# Substitutions in a minibinder against a Bacillaceae regulatory protein

The target is a regulatory protein from Bacillaceae, possibly a single domain of it. Its site combines largely nonpolar strand residues with loops bearing charged, polar and nonpolar side chains.

Target sequence: MNSYLTVKDLLQRKHFENIEVIAGKEGLSRLVKWVHVVDVTKIRNLLNGNELILSTGLAWKEDKAMFLSVVEQLIESQASGLCIEIGTYTTFLPEEIIELANEQQFPIILF

The 75-residue minibinder meets this site mainly through helix 1.

Starting sequence: MEVTELEKQIEINFIILKFKRILKRSPKLSKKKKEELEEAIKELQDKLNKSESIHDLEELQKIAQKFYKKFIKEQ

The predicted pose of the binder on its target:
């Protein structure tokens, strides 16, 4: 029997400590079928949909245009959300990315 | 995918994430250790993408934990 968890359900699991949902909160009910670590900038052919994506931020570092492109690709690929490790590569989200995630109900989580 | 399968995927992916952090934050890592860690990451990701059953995930979880002990705990 297949039972799917939402993004919200997964964020309550033991591996997710001190998380902050910074954008796309209405998308927390999206179903998750897969969890993947992704650190590349060309994503469109890698995903099947319903993925919760974990990232170090290495793919975009401080490049705002690349960050936006990655988020756009994730949304286009029907990923369920993006969890970003806060630290060296990502210290804040650009306003444009927050606006896009909110408009598309795509959760972005810092952890 | 079942809840237990997804939980195993989460564990495996968090181990992968820890390995990527070591590559990023360990500037004095030897070339040999760096290559071994990169190969471990690739194996875990490839096998995770090919997994089709809870048995596949159980075996991969064991492999991931073995790599974790090798690179993190050094037991």
């Amino acid at each position: 029997m297949n039972s799917y968890l939402t993004v919200k359900d997964l964020l309550q699991r033991k591996h997710f400590e001190n998380i902050e949902v910074i954008a796309g909160k209405e998308g927390l009910s999206r179903l998750v079928k897969w969890v993947h670590v992704v650190d590349v900038t060309k994503i469109r052919n890698l995903l099947n949909g319903n993925e919760l994506i974990l990232s170090t931020g290495l793919a975009w570092k401080e490049d705002k245009a690349m960050f936006l492109s990655v988020v756009e690709q994730l949304i286009e690929s029907q990923a369920s959300g993006l969890c970003i490790e806060i630290g060296t590569y990502t210290t804040f989200l650009p306003e444009e990315i927050i606006e896009l995630a909110n408009e598309q109900q795509f959760p972005i989580i810092l952890f | 995918m079942e809840v237990t399968e997804l939980e195993k995927q989460i564990e495996i992916n968090f181990i992968i994430l820890k390995f990527k952090r070591i590559l990023k934050r360990s500037p004095k890592l030897s070339k040999k250790k760096k290559e071994e860690l990169e190969e471990a990451i690739k194996e875990l990701q490839d096998k995770l993408n090919k997994s089709e059953s809870i048995h596949d995930l159980e075996e991969l979880q064991k492999i991931a934990q073995k790599f974790y002990k090798k690179f993190i705990k050094e037991q």

All structures and binding effects here are computed, so they are plausible estimates rather than measurements. Each mutant is made from, and compared with, the baseline, the best design so far. Substitutions always refer to the binder.

## 1. K24N and L48Q

Predicted affinity increases greatly with K24N in helix 1 and L48Q in helix 2, and both enter the baseline. L48 only grazes target V35, whereas Q48 hydrogen-bonds to that residue's backbone and to target H36. N24 keeps its packing against target Y89 but gives up lysine's salt bridge to target E85. The new hydrogen bonds may outweigh that loss, though neither substitution is tested alone.

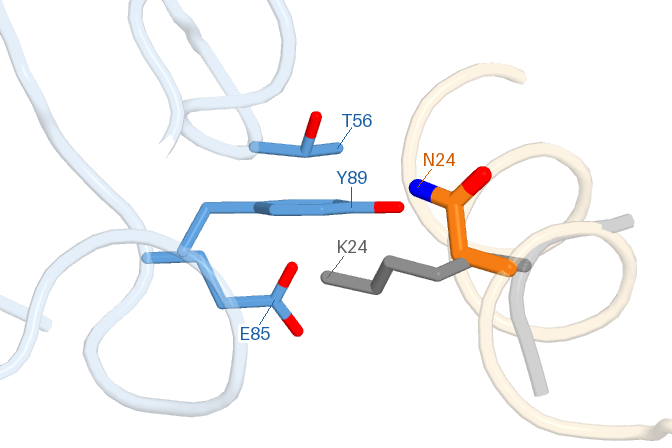
K24N is shown with the old side chain gray, the new one orange, and target T56, E85 and Y89 blue. The close-ups each come from a single predicted structure, whose polar contacts are dashed; the text goes by what most predictions agree on, which may be fewer bonds.

## 2. I10L and L17I

The helix 1 pair I10L and L17I is expected to enhance affinity and is carried forward. Binder position 10 exchanges target L10 for V35 while retaining R13, H15 and F16. Position 17 exchanges target T56 for L54 and S55 while retaining V37 and F111. Leucine and isoleucine differ only in branching, so improved shape matching is the likely cause.

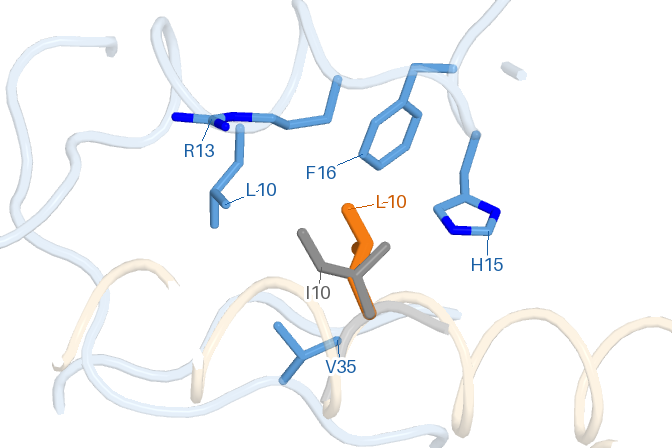
I10L is shown with target L10, R13, H15, F16 and V35.

## 3. E5K, L6F and D46E

Together, E5K, L6F and D46E decrease predicted affinity, so the baseline stands. Positions 5 (helix 1) and 46 (helix 2) make no lasting target contact. In helix 1, F6 gains target L10 but loses W34, and elsewhere binder Q48 loses its backbone hydrogen bond. The bulkier ring may disturb how the helices sit.

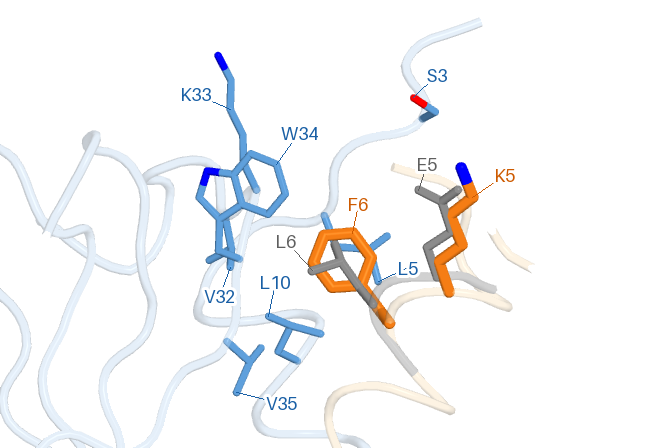
L6F and E5K appear with target L5, L10, V32, K33 and W34.

## 4. E5K and L6F

Without D46E, E5K and L6F are still expected to reduce affinity. F6 again leaves target W34, now reaching Y4 and L10, while binder Q9 loses packing on target W34 and V35. The decrease therefore does not require D46E, but the ring and the charge reversal remain unseparated.

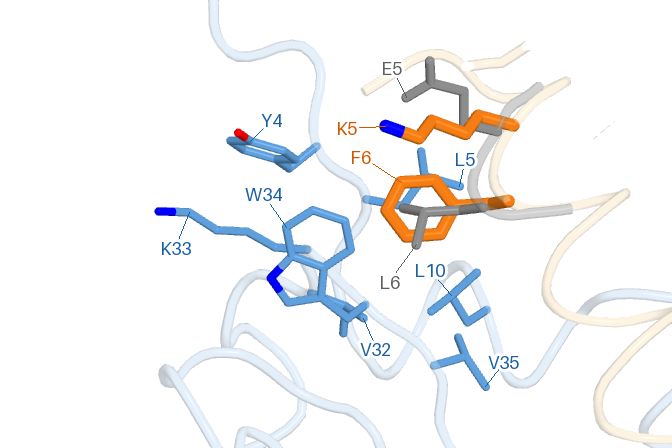
L6F and E5K appear with target Y4, L5, L10 and W34.

## 5. E7N and R25Q

With E7N and R25Q in helix 1, predicted affinity decreases. E7 forms a salt bridge with target R13. R25 forms one with target E85 and hydrogen-bonds to target T88 and the I86 backbone. The neutral amides retain only glancing contacts, suggesting that complementary charge helps at one or both positions.

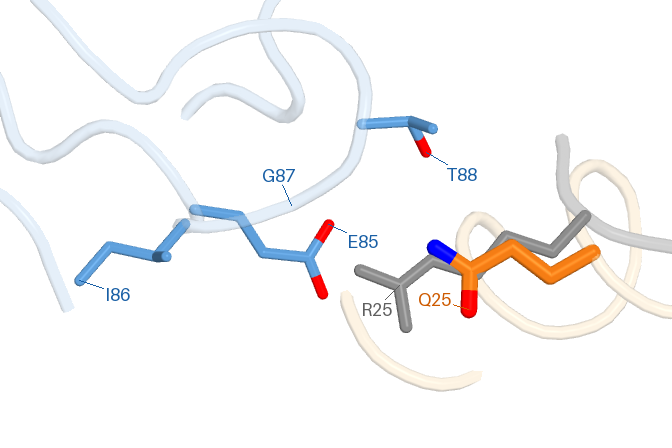
R25Q is drawn with target E85, I86, G87 and T88.

## 6. L6F, Q9L and R25K

Combining L6F, Q9L and R25K in helix 1 leaves predicted affinity about the same, and the baseline is retained. K25 loses arginine's polar bonds, and F6 again loses target W34. L9 still packs against target W34 and V35 but lacks glutamine's hydrogen bond to the V35 backbone. Meanwhile, binder Q48, S51 and L57 gain packing on target W34, which may offset the losses.

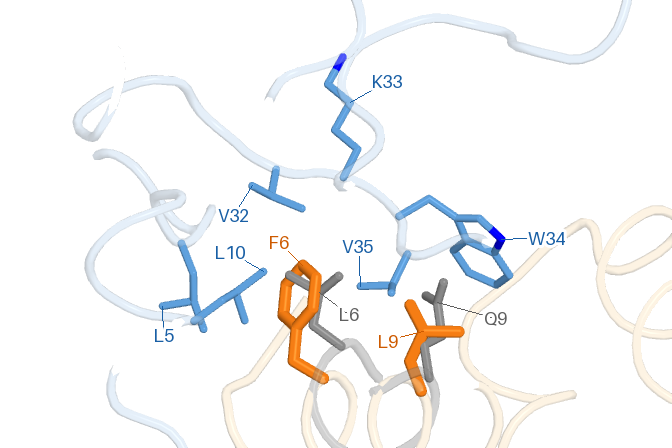
L6F and Q9L appear with target L5, V32, W34 and V35.

## 7. V3A and S53N

V3A in helix 1 and S53N in a loop have little net effect on predicted affinity, and neither is kept. Alanine still reaches target L5, and position 53 has no persistent target contact with either side chain.

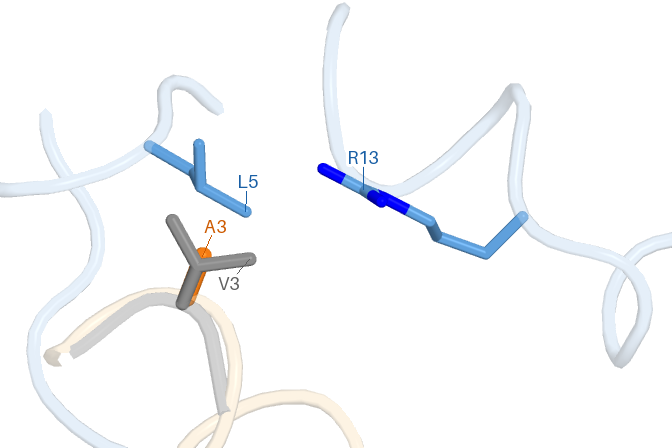
V3A is shown with target L5 and R13.

## 8. N13L and R21N

A large decrease in predicted affinity follows N13L and R21N in helix 1. N13 hydrogen-bonds to the backbone of target V35 and V37. Leucine preserves the packing but cannot make these bonds, probably leaving polar backbone groups covered and unpaired. N21 also replaces a salt bridge to target E85 with a hydrogen bond, so either substitution could contribute.

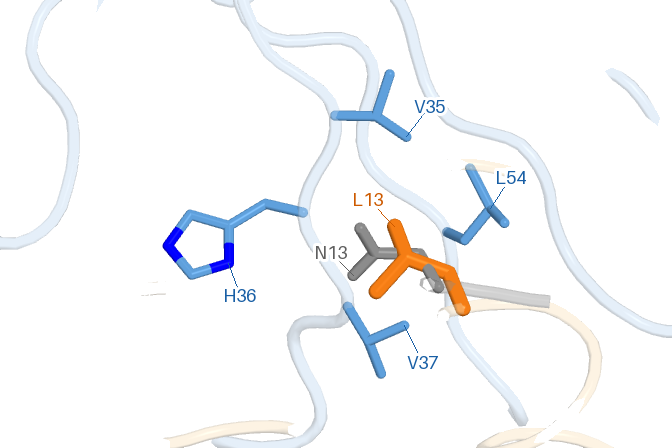
N13L is drawn with target V35, H36, V37 and L54.

## 9. F14Y and I16M

F14Y and I16M, midway along helix 1, are expected to reduce affinity. M16 contacts target V37 as isoleucine does. Y14 keeps target H15 and F111 but loses F16 and L54, suggesting that its hydroxyl fits this nonpolar patch poorly.

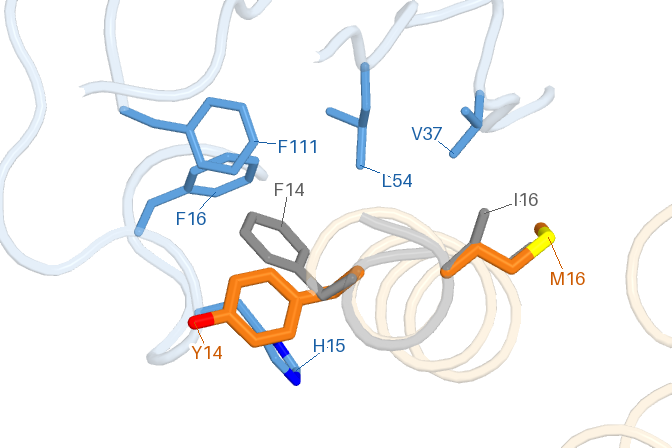
F14Y and I16M appear with target H15, F16, V37, L54 and F111.

## 10. E2Y and N13S

Predicted affinity decreases with E2Y, in the N-terminal loop, and N13S. Y2 adds packing on target Y4, but S13 only skims the strand and loses asparagine's backbone hydrogen bonds. Serine is polar, yet probably too short to bridge target V35 and V37.

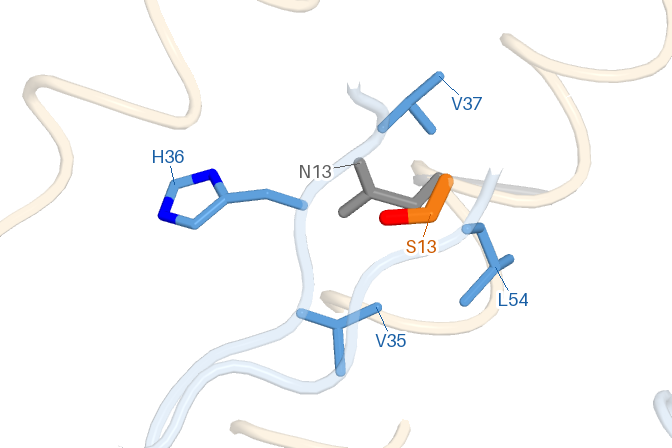
N13S is shown with target V35, H36, V37 and L54.

## 11. I17S and R25K

The mutant carrying I17S and R25K shows a steep decrease in predicted affinity. S17 hydrogen-bonds to target E85 but abandons packing on target V37, L54, S55 and F111. K25 again loses arginine's polar bonds. Since R25K also occurs in the neutral mutant 6, lost hydrophobic packing is the likelier main cause.

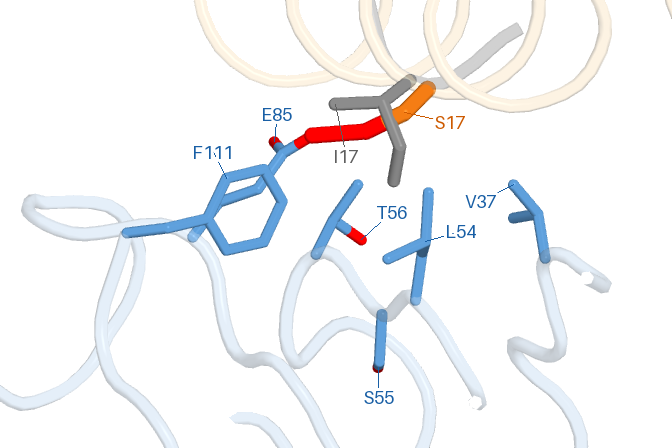
I17S is drawn with target V37, L54, S55, E85 and F111.

## 12. L6E, E11D and N24S

L6E, E11D and N24S, all in helix 1, are expected to reduce affinity. E6 trades target L5, V32 and W34 for Y4 and L10, bringing charge to a largely nonpolar surface. S24 loses a hydrogen bond to target T56. A new hydrogen bond from D11 to target H15 apparently cannot compensate.

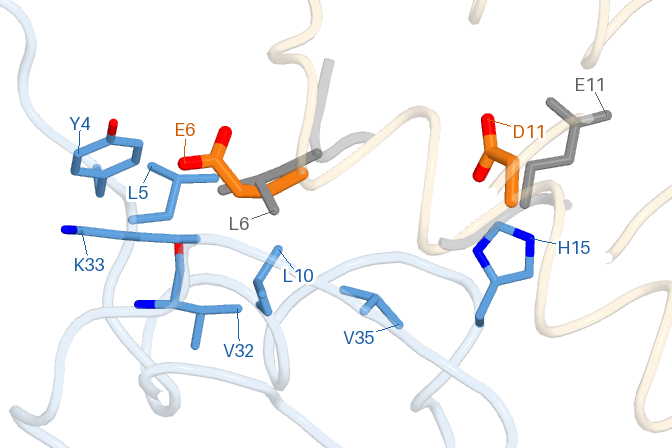
L6E and E11D appear with target Y4, L5, L10, H15 and V32.

## 13. Q9M and I16W

With Q9M and I16W, predicted affinity decreases sharply. M9 keeps its packing but loses the hydrogen bond to target V35, as L9 does in mutant 6 without a net penalty. Suspicion therefore falls on W16, which extends from target V37 to D39 and may crowd binder K20, whose packing on V37 disappears.

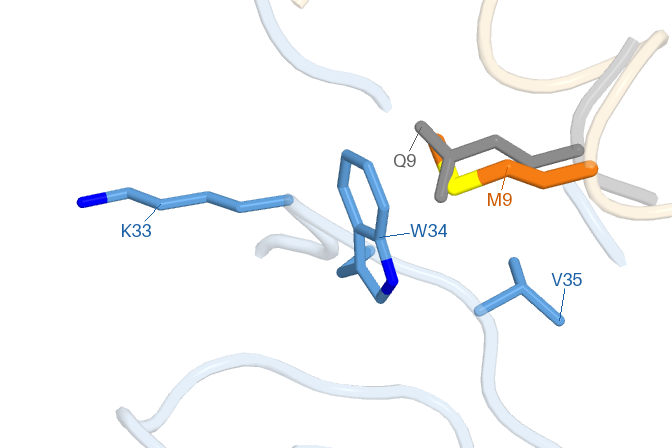
Q9M is shown with target K33, W34 and V35.

## 14. L10V, E11K and N13K

L10V, E11K and N13K are expected to reduce affinity greatly. The model cannot place this mutant reliably, so no new contacts are available to explain the result. Losing N13's backbone bonds is a plausible factor, alongside the smaller side chain at 10 and the charge reversal at 11.

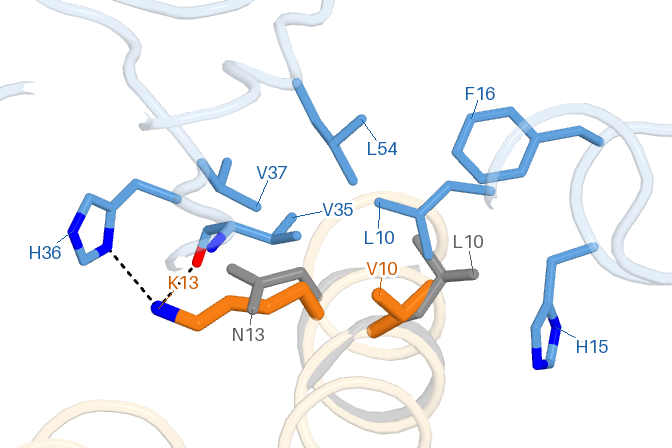
N13K and L10V appear with target H15, F16, V35 and V37.

## 15. E2Q, F14Y and R25E

Introducing E2Q, F14Y and R25E decreases predicted affinity. Q2 merely brushes target S3, and Y14 again loses target F16 and L54. E25 forfeits arginine's polar bonds and may be repelled by target E85. Binder Q45 and Q48 also lose their hydrogen bonds to the target backbone.

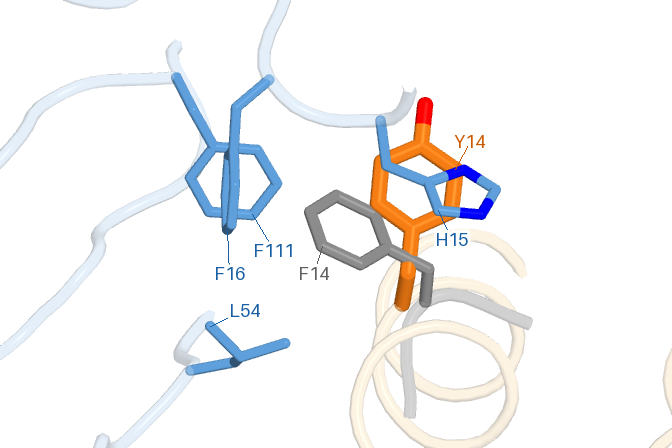
F14Y is drawn with target H15, F16, L54 and F111.

## 16. L6D and E11Y

Predicted affinity decreases greatly with L6D and E11Y. The modelled complex is too uncertain to yield contacts. In the baseline, L6 lies against target L5, V32, K33 and W34, a surface probably ill suited to aspartate. Replacing E11, which rests on target H15, may also matter.

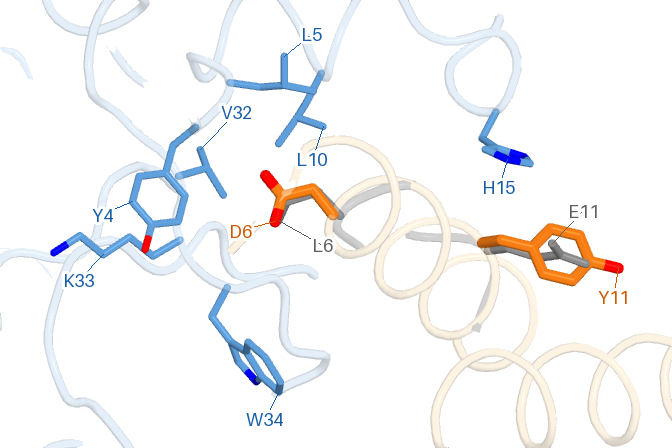
L6D and E11Y appear with target L5, H15, V32, K33 and W34.

## 17. M1N, E7D and Q9L

M1N, E7D and Q9L are expected to enhance affinity, and all are kept. The terminal N1 only brushes target S3, while D7 preserves the salt bridge to target R13. L9 gives up glutamine's hydrogen bond but still packs against target W34 and V35. As in mutant 6, binder Q48 shifts its packing from target H36 to W34. Better burial of that tryptophan may explain the gain, although no substitution is isolated.

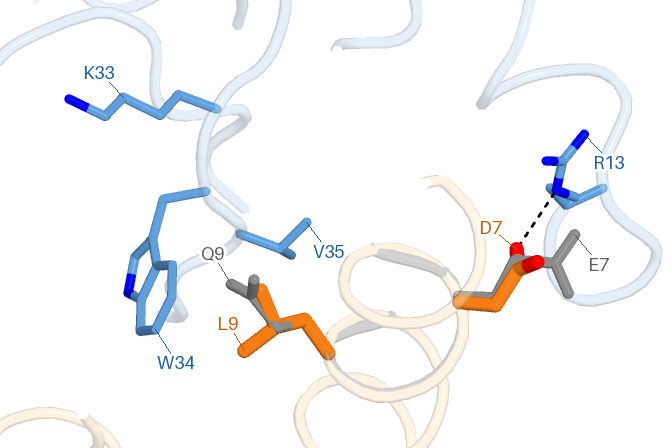
Q9L and E7D appear with target R13, K33, W34 and V35.

## The final design and the target's preferences

Mutant 17 is the best design overall, with predicted affinity far above that of the start. It carries M1N, E7D, Q9L, I10L, L17I, K24N and L48Q.

Final sequence: NEVTELDKLLEINFIIIKFKRILNRSPKLSKKKKEELEEAIKELQDKQNKSESIHDLEELQKIAQKFYKKFIKEQ

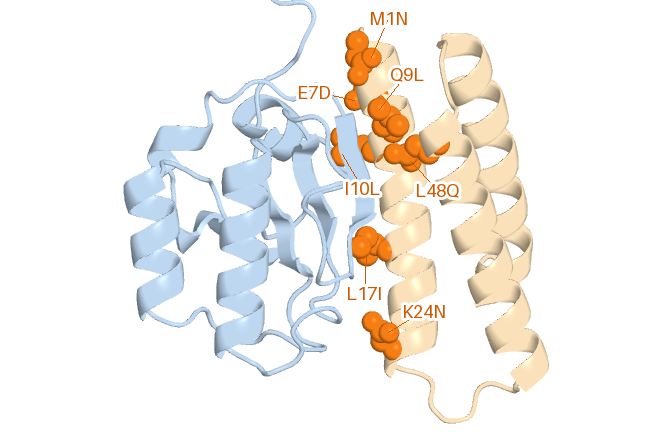
The final complex shows the target in pale blue and the binder in pale orange, with substituted side chains as orange spheres.

Because every mutant combines substitutions, preferences at single positions are inferences. The predictions favor a nonpolar face on binder helix 1: leucines at 6, 9 and 10 against the surface around target L5, W34 and V35, with phenylalanine at 14 and isoleucine at 17 against target L54 and F111.

They also favor amides that hydrogen-bond to the backbone of target V35 and V37, supplied by binder N13, Q45 and Q48. Complementary charges flank this core: an acid at 7 for target R13, lysine at 20 for target D39, and arginines at 21 and 25 for target E85.

The predictions argue against an acid at 6, loss of asparagine at 13, tyrosine at 14, tryptophan at 16, a small polar residue at 17, and a neutral or acidic residue at 25. Phenylalanine at 6 shows no predicted advantage over leucine.